# Exploring a nanobody's interface with a DUF3942 protein

The target is a protein containing DUF3942, a domain of unknown function. The site addressed by the nanobody spans a helical face, a strand and the loop that follows it.

Target sequence: MKKVDFRFEFTTKLKEYLDDEKDEKIIKDGHRDVIFHYLYALETEIGVVKNPNFTFFASGRRSHIVLENVEFKTEVNVKSNIIEITKIVDNVAIPLDTIVAKDRELFALGRNEKFSVQILEQYLFDTFGEKLGLK

Starting nanobody: QVQLVESGGGLVQPGGSLRLSCAASGFTFSDYLMTWVRQAPGKGPEWIATIFFKGDAKYADSTKGRFTISRDNAKNTLYLQMTSLKPEDTALYYCARAPYYSSGKPGEDYRGPGTQVTVSS

Backbone model:
């Protein structure tokens, strides 16, 4: 069994290790199904905003929310199979976190834990909390 | 090649119901927002509803409560269930895909040829 197990085990494990398509799907689906979904729900609760200093944009692979001089941005980087989370204040980009595929799930590297909607809410609080008087 | 093909239109009496379908091919259907739009003769296009990747939907006030948008990502198909139809609903109905949503509007980049709905006695 050892000899048959080695070739099968080695090729199986190597294919799993090299499966960039799986990580790509986890990252793309994660942004589309968790991040976009949450941000769209927030925009729906806010309703139509005519103020030119407020912008909402979201797609399956990137989003940005701008309020005056402060911007929250998410973006799938397909070359690296990550989701980049950034805030921009007065045109200065400040990375908040990097989300990766780990153990077939979304994982927030900067927080060293499994990504969740609660973590997404913390990114938004970090970005807009001071401006909105939530601190 | 991107294709959107609507079906299910026809002649229906006021108060009736109709279900439209939009078969999608040539792209990853689940990556797009989908929209129903209608255009009556001599009028501009009127947005009806948008459905998001996981089935959340927004509706125009004129059709809210009477029309239901839905999608089946496994079958690459978009639906519009219409009830309590009125003569004012007579129009060419077409589906469109949108890669993004910005400031309350889907960003449509491709639409189908449409299916005619006629509500008449």
């Amino acid at each position: 069994m050892k000899k048959v197990d080695f070739r099968f085990e080695f090729t199986t494990k190597l294919k799993e290790y090299l499966d960039d398509e799986k990580d790509e799907k986890i990252i793309k689906d994660g942004h589309r199904d968790v991040i976009f979904h949450y941000l769209y729900a927030l925009e729906t609760e806010i309703g139509v905003v005519k103020n030119p200093n407020f912008t909402f944009f979201a797609s399956g692979r990137r989003s940005h929310i701008v309020l005056e001089n402060v911007e929250f941005k998410t973006e799938v980087n397909v070359k690296s199979n990550i989701i980049e989370i950034t805030k921009i204040v007065d045109n200065v980009a400040i990375p908040l976190d990097t989300i990766v595929a780990k153990d077939r799930e979304l994982f927030a590297l900067g927080r060293n834990e499994k990504f969740s909607v609660q973590i997404l809410e913390q990114y938004l609080f970090d970005t807009f909390g001071e401006k909105l008087g939530l601190k | 090649q991107v294709q959107l093909v609507e079906s299910g239109g026809g002649l229906v009496q006021p108060g009736g119901s109709l279900r439209l379908s939009c078969a999608a091919s040539g792209f990853t259907f689940s990556d797009y927002l989908m929209t129903w739009v209608r255009q009556a003769p001599g009028k501009g296009p009127e947005w009806i509803a948008t459905i998001f990747f996981k089935g959340d939907a927004k509706y125009a006030d004129s059709t809210k409560g009477r029309f239901t948008i839905s999608r089946d990502n496994a079958k690459n198909t978009l639906y519009l269930q219409m009830t309590s139809l009125k003569p004012e609903d007579t129009a060419l109905y077409y589906c469109a895909r949108a890669p993004y949503y910005s400031s309350g509007k889907p960003g449509e980049d491709y639409r189908g040829p449409g299916t005619q709905v006629t509500v008449s006695s």

The nanobody's first two binding loops, CDR1 and CDR2, face the helical stretch from target R32 to T44. CDR3 runs along the strand around target F56 to A58. Target residues are always labelled as such, and all others belong to the nanobody.

Every structure and effect on binding here is computed, not measured. Each variant is built from and compared with the baseline, the best design so far, which is initially the starting nanobody.

## F53->V + K54->L

In CDR2, F53 rests against target R32, F36, S59 and G60, while K54 touches target D33. What happens when both become aliphatic?

Result: The variant ranks far worse and cannot be placed reliably on the target. Valine may be too small to stand in for the ring, though K54->L could also be responsible.

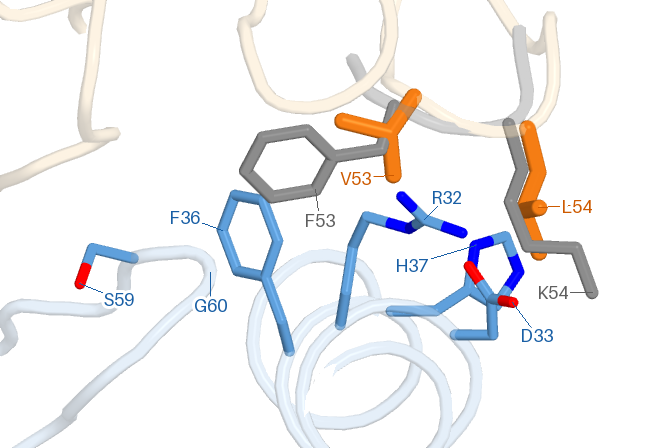
F53->V + K54->L near target R32, D33, F36, H37, S59 and G60, with old side chains in gray, new ones in orange and target residues in blue. Dashes in these pictures mark polar contacts in a single prediction; the discussion ignores those that don't recur across predictions.

## F52->K

F52 in CDR2 lies against target F36 and Y40. How does lysine fare there?

Result: The modelled interface deteriorates sharply, leaving no dependable arrangement. These aromatic rings probably favor a nonpolar neighbor, since burying a charge is costly.

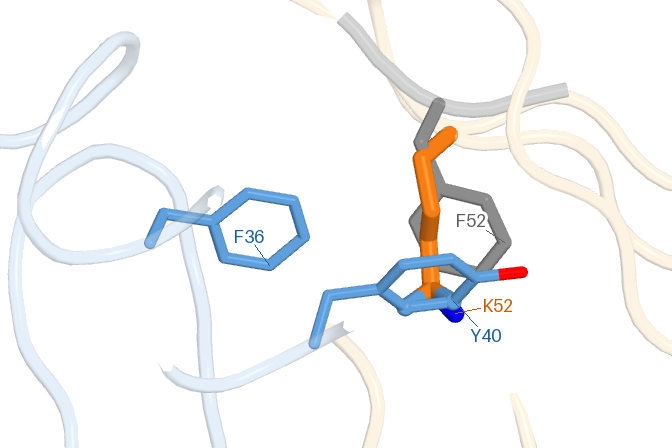
F52->K beside target F36 and Y40.

## Y100->R + S102->I

In CDR3, Y100 contacts target F57 and S59, and S102 also meets target F57. What do arginine and isoleucine do here?

Result: The pair is predicted to be strongly deleterious, and its contacts are uncertain. Losing the tyrosine ring may cost packing, or the branched isoleucine may crowd the strand.

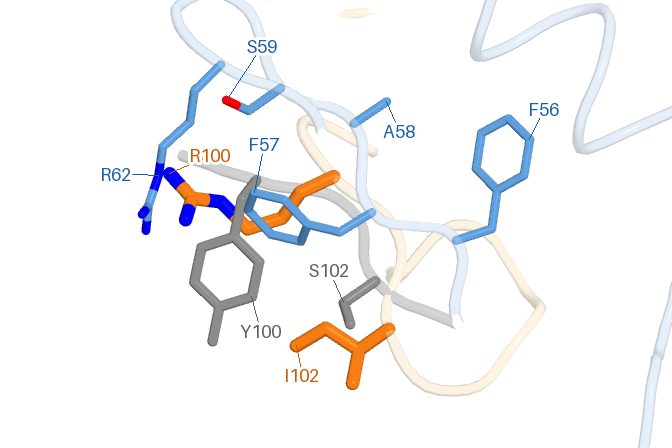
Y100->R + S102->I with target F56, F57, A58, S59 and R62.

## S102->R

What if only S102, next to target F57, changes, this time to arginine?

Result: The substitution is predicted to be neutral and is not kept. R102 still touches target F57, while Y101 loses its packing against target E43. The position appears to have room for a long, flexible side chain, without any net gain.

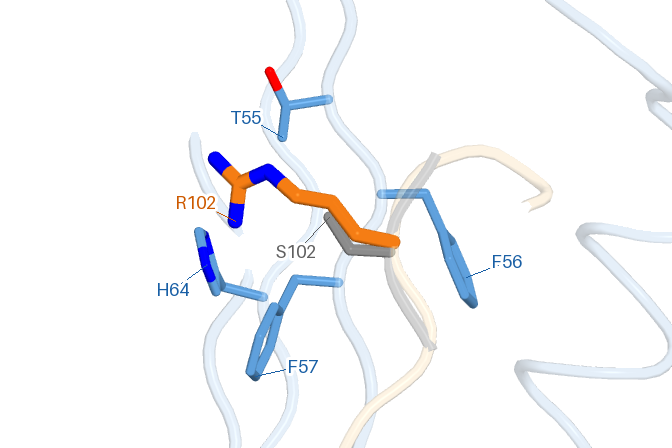
S102->R with target T55, F56, F57 and H64.

## K58->V + Y101->H

K58 in CDR2 touches target Y40 and T44 and forms a salt bridge with target E43. Y101 in CDR3 lies against target E43 and F56, hydrogen-bonds to that glutamate and pairs its backbone with target A58. How do valine and histidine compare?

Result: This variant ranks worse, with no clear placement. Histidine's smaller, more polar ring may fill the space less well, but its effect cannot be separated from the loss of lysine.

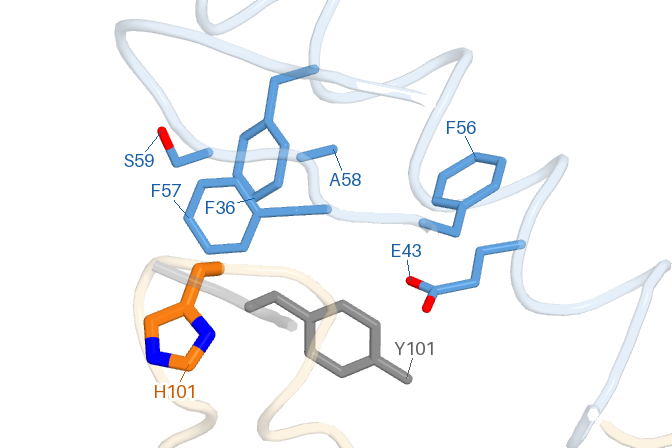
Y101->H among target F36, E43, F56, F57, A58 and S59.

## F53->W + G107->V

F53 reaches from target R32 and F36 to target S59 and G60, whereas G107 in CDR3 has no consistent partner. What does enlarging both do?

Result: The change is expected to hurt badly, and the complex is poorly defined. Tryptophan may be too bulky, or valine may restrict a loop that relies on glycine's flexibility.

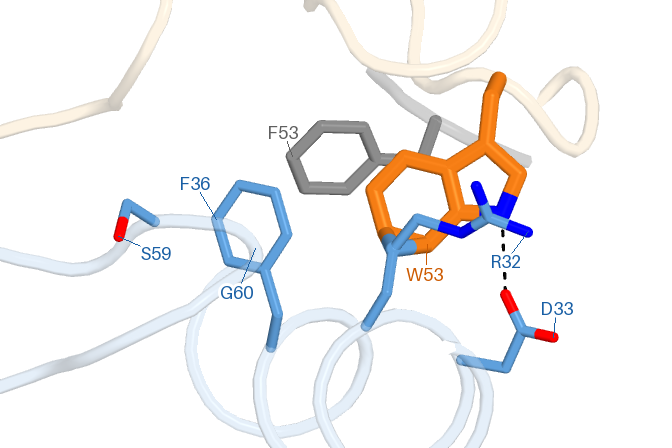
F53->W near target R32, D33, F36, S59 and G60.

## D56->W + Y101->L

D56 in CDR2 touches target Y40, and Y101 engages target E43, F56 and A58. What follows when the first gains an aromatic side chain and the second loses one?

Result: The ranking is far worse, and no trustworthy contacts emerge. Leucine may be a poor substitute for a flat ring, and tryptophan may crowd the helix.

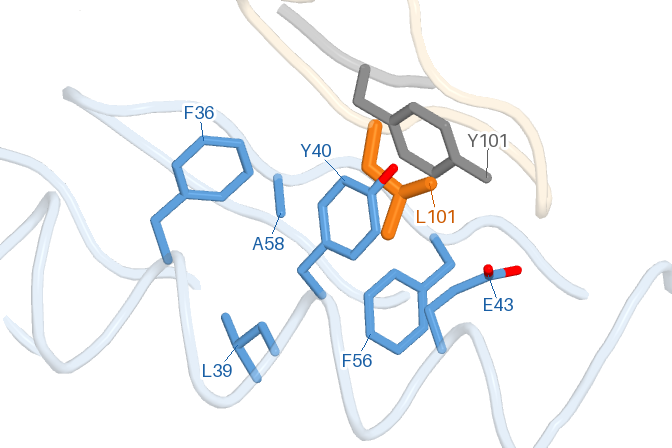
Y101->L among target F36, L39, Y40, E43, F56 and A58.

## S103->F

S103 in CDR3 makes a backbone hydrogen bond with target F56. How does phenylalanine suit this spot?

Result: The modelled interface deteriorates greatly and has no settled geometry. Phenylalanine has the same backbone groups, so the likely problem is a large ring obstructing the close approach of the chains.

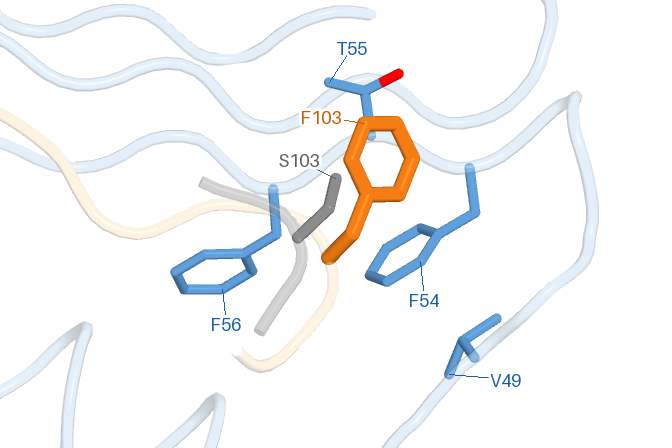
S103->F near target V49, F54, T55 and F56.

## Y100->P + Y101->F

Y100 leans on target F57 and S59, while Y101 hydrogen-bonds to target E43 and A58. What comes of replacing these tyrosines with proline and phenylalanine?

Result: Together they rank far worse, with the nanobody's position unresolved. Phenylalanine removes only a hydroxyl, so proline is the likelier cause: it removes an aromatic ring and constrains the backbone beside the target strand.

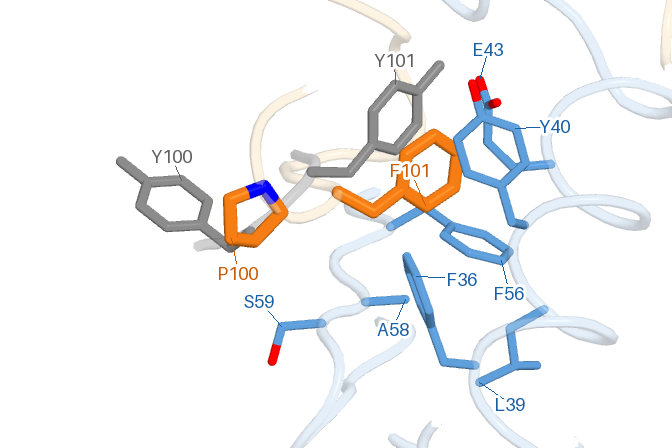
Y100->P + Y101->F with target F36, L39, Y40, E43, F56, A58 and S59.

## F53->M + D56->F

F53 sits between the target's helix and loop, and D56 meets target Y40. How does CDR2 respond to methionine and phenylalanine?

Result: The combination is predicted to be deleterious. Without a reliable structure, the contacts cannot tell us which substitution is responsible.

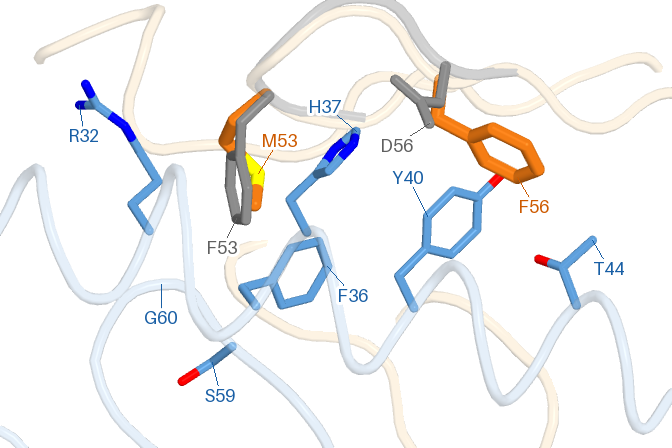
F53->M + D56->F laid onto the baseline's pose, with target R32, F36, H37, Y40, T44, S59 and G60.

## F53->Y + Y101->F

F53 contacts target R32, F36, S59 and G60, and Y101 hydrogen-bonds to target E43. What if the first ring gains a hydroxyl and the second loses one?

Result: The variant ranks about the same, so the baseline stays. Y53 only grazes target R32 and D33. F101 loses the bond to target E43 but nestles among target F36, L39, Y40, E43, F56 and A58, keeping its backbone bond. L33 gains contact with target Y40, and F52 and D56 with target H37.

The added packing may offset the losses. At least in this combination, position 101 can do without its hydroxyl.

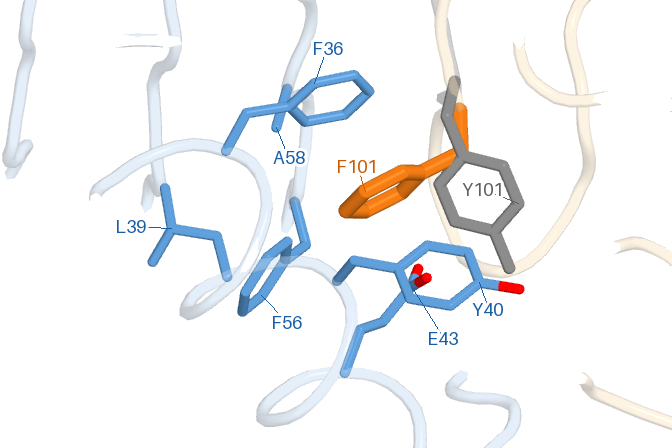
Y101->F among target F36, L39, Y40, E43, F56 and A58.

## P99->F

P99 in CDR3 just brushes target S59 and G60. What does a larger side chain bring?

Result: It is expected to hurt severely, and no convincing complex appears. Proline's slight contacts do not explain this, so its role may be to shape CDR3.

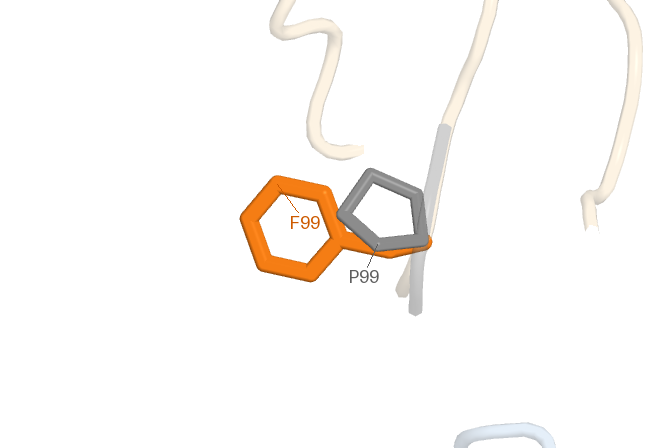
P99->F laid onto the baseline's pose, with no target residue close enough to draw.

## K58->H

K58 lies along target Y40 and T44 and pairs its charge with target E43. How does histidine do in its place?

Result: It ranks far worse, leaving the placement in doubt. Histidine is shorter, stiffer and mostly uncharged, so a poor fit could matter as much as the missing charge.

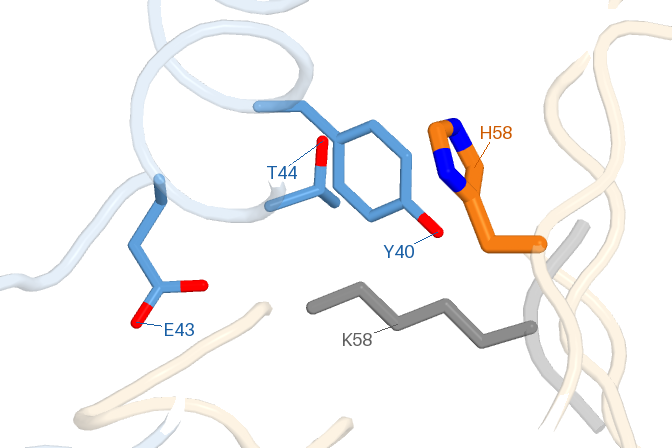
K58->H beside target Y40, E43 and T44.

## S103->P

S103 meets target F56 backbone to backbone. What is the effect of proline here?

Result: The substitution is predicted to be highly deleterious, with no well-defined interface. Proline lacks an amide hydrogen and restricts backbone angles, either of which could disrupt pairing with the strand.

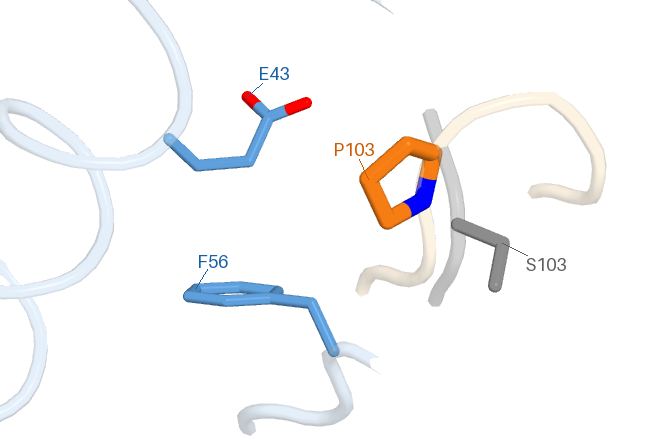
S103->P near target E43 and F56.

## D31->S + D56->Y

D31 in CDR1 forms a salt bridge with target R32, and D56 touches target Y40. What happens when both acids are replaced?

Result: The modelled interface deteriorates drastically, and new contacts cannot be assigned. Serine cannot keep the salt bridge, which may contribute. Every variant with an aromatic residue at 56 also ranks worse, though none tests it alone.

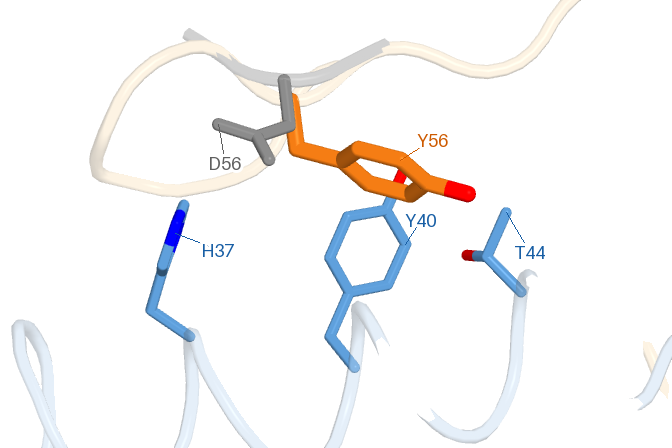
D56->Y laid onto the baseline's pose, with target H37, Y40 and T44.

## S103->N

S103 holds target F56 through its main chain. What changes with asparagine?

Result: The variant ranks better and becomes the baseline. N103 keeps the backbone pairing and adds a side-chain hydrogen bond to the backbone of target F56, while Y101 loses its packing against target E43. The compact amide probably reinforces the pairing without phenylalanine's bulk or proline's constraints.

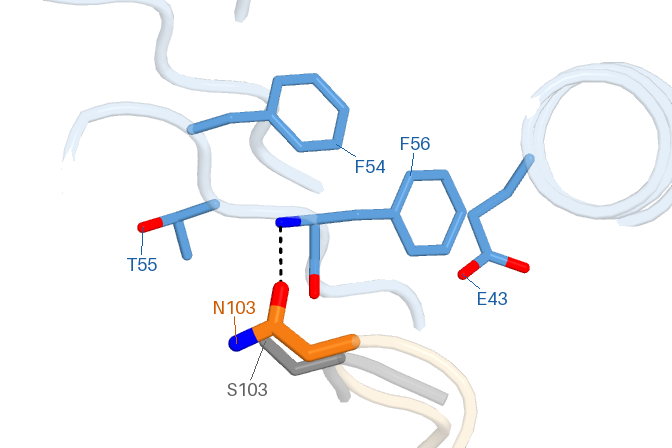
S103->N with target E43, F54, T55 and F56.

## P106->F

In the baseline carrying N103, P106 in CDR3 makes no lasting contact with the target. How does phenylalanine fare there?

Result: It is expected to hurt greatly, and the nanobody has no reliable orientation. The ring may lack room among its present neighbors.

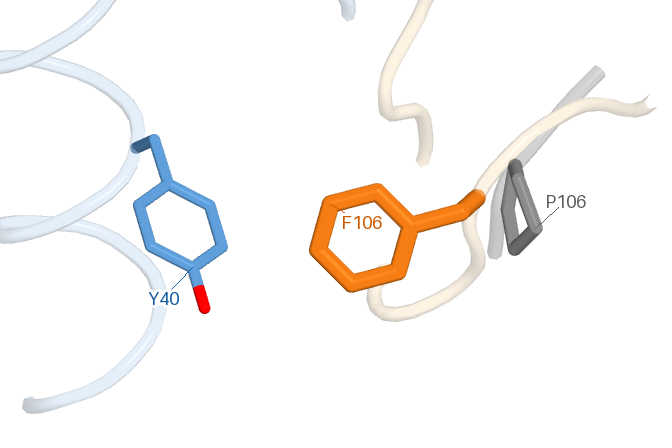
P106->F near target Y40.

## F52->L + P106->F

F52 rests on target F36 and Y40, while P106 has no steady partner. What happens when leucine at 52 accompanies phenylalanine at 106?

Result: The modelled interface improves, and both substitutions join the baseline. L52 contacts target F36, H37 and Y40, and F106 settles against target Y40. F53 picks up target H37, and Y101 regains its packing with target E43. In exchange, K58 loses its contact with target Y40 and its salt bridge, and G104 loses a backbone hydrogen bond to target E43.

Adding F52->L reverses the outcome of P106->F, perhaps because the smaller leucine makes room for the new ring around target Y40. Leucine's value alone is untested.

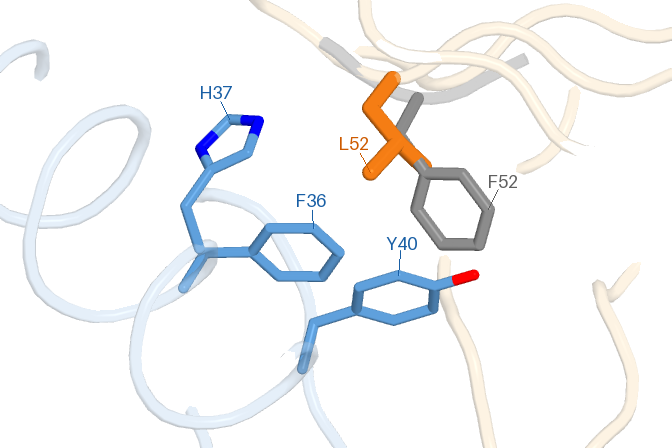
F52->L beside target F36, H37 and Y40.

## The best design: F52->L + S103->N + P106->F

Final nanobody: QVQLVESGGGLVQPGGSLRLSCAASGFTFSDYLMTWVRQAPGKGPEWIATILFKGDAKYADSTKGRFTISRDNAKNTLYLQMTSLKPEDTALYYCARAPYYSNGKFGEDYRGPGTQVTVSS

This design ranks far better than the starting nanobody, and its interface is predicted with moderate confidence.

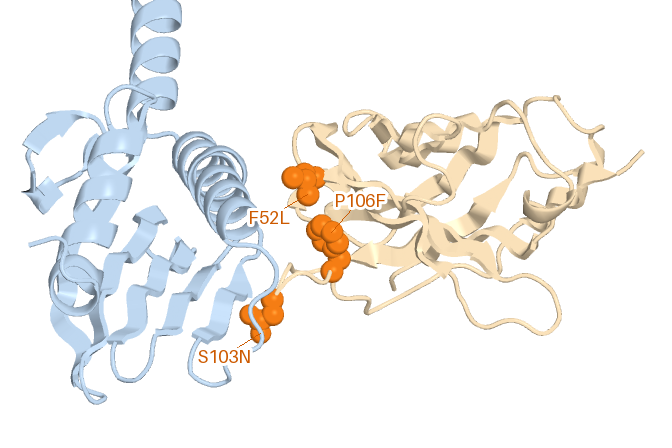
The whole final complex, with the target in pale blue, the nanobody in pale orange and the side chains that differ from the start as orange spheres.

## What this target wants from a binder

Along the helix, the predictions favor nonpolar cover for target F36, H37 and Y40, supplied by L33, L52, F53, Y101 and F106. The ring at 106 is favored with leucine at 52, but not with phenylalanine there. At the edge, the acidic D31 pairs with target R32, and K54 lies against target D33 and H37.

Along the strand, they favor backbone pairing from positions 101 and 103 to target A58 and F56. Position 101 appears to suit a six-membered aromatic ring, and 103 a compact polar side chain, with asparagine the best tried. Y100 and S102 cover target F57, and position 102 also tolerates arginine.

The predictions argue against lysine at 52, histidine at 58, phenylalanine at 99, and phenylalanine or proline at 103. Replacing Y100, putting an aromatic residue at 56, or using valine, methionine or tryptophan at 53 also looks risky, though that evidence comes only from paired substitutions.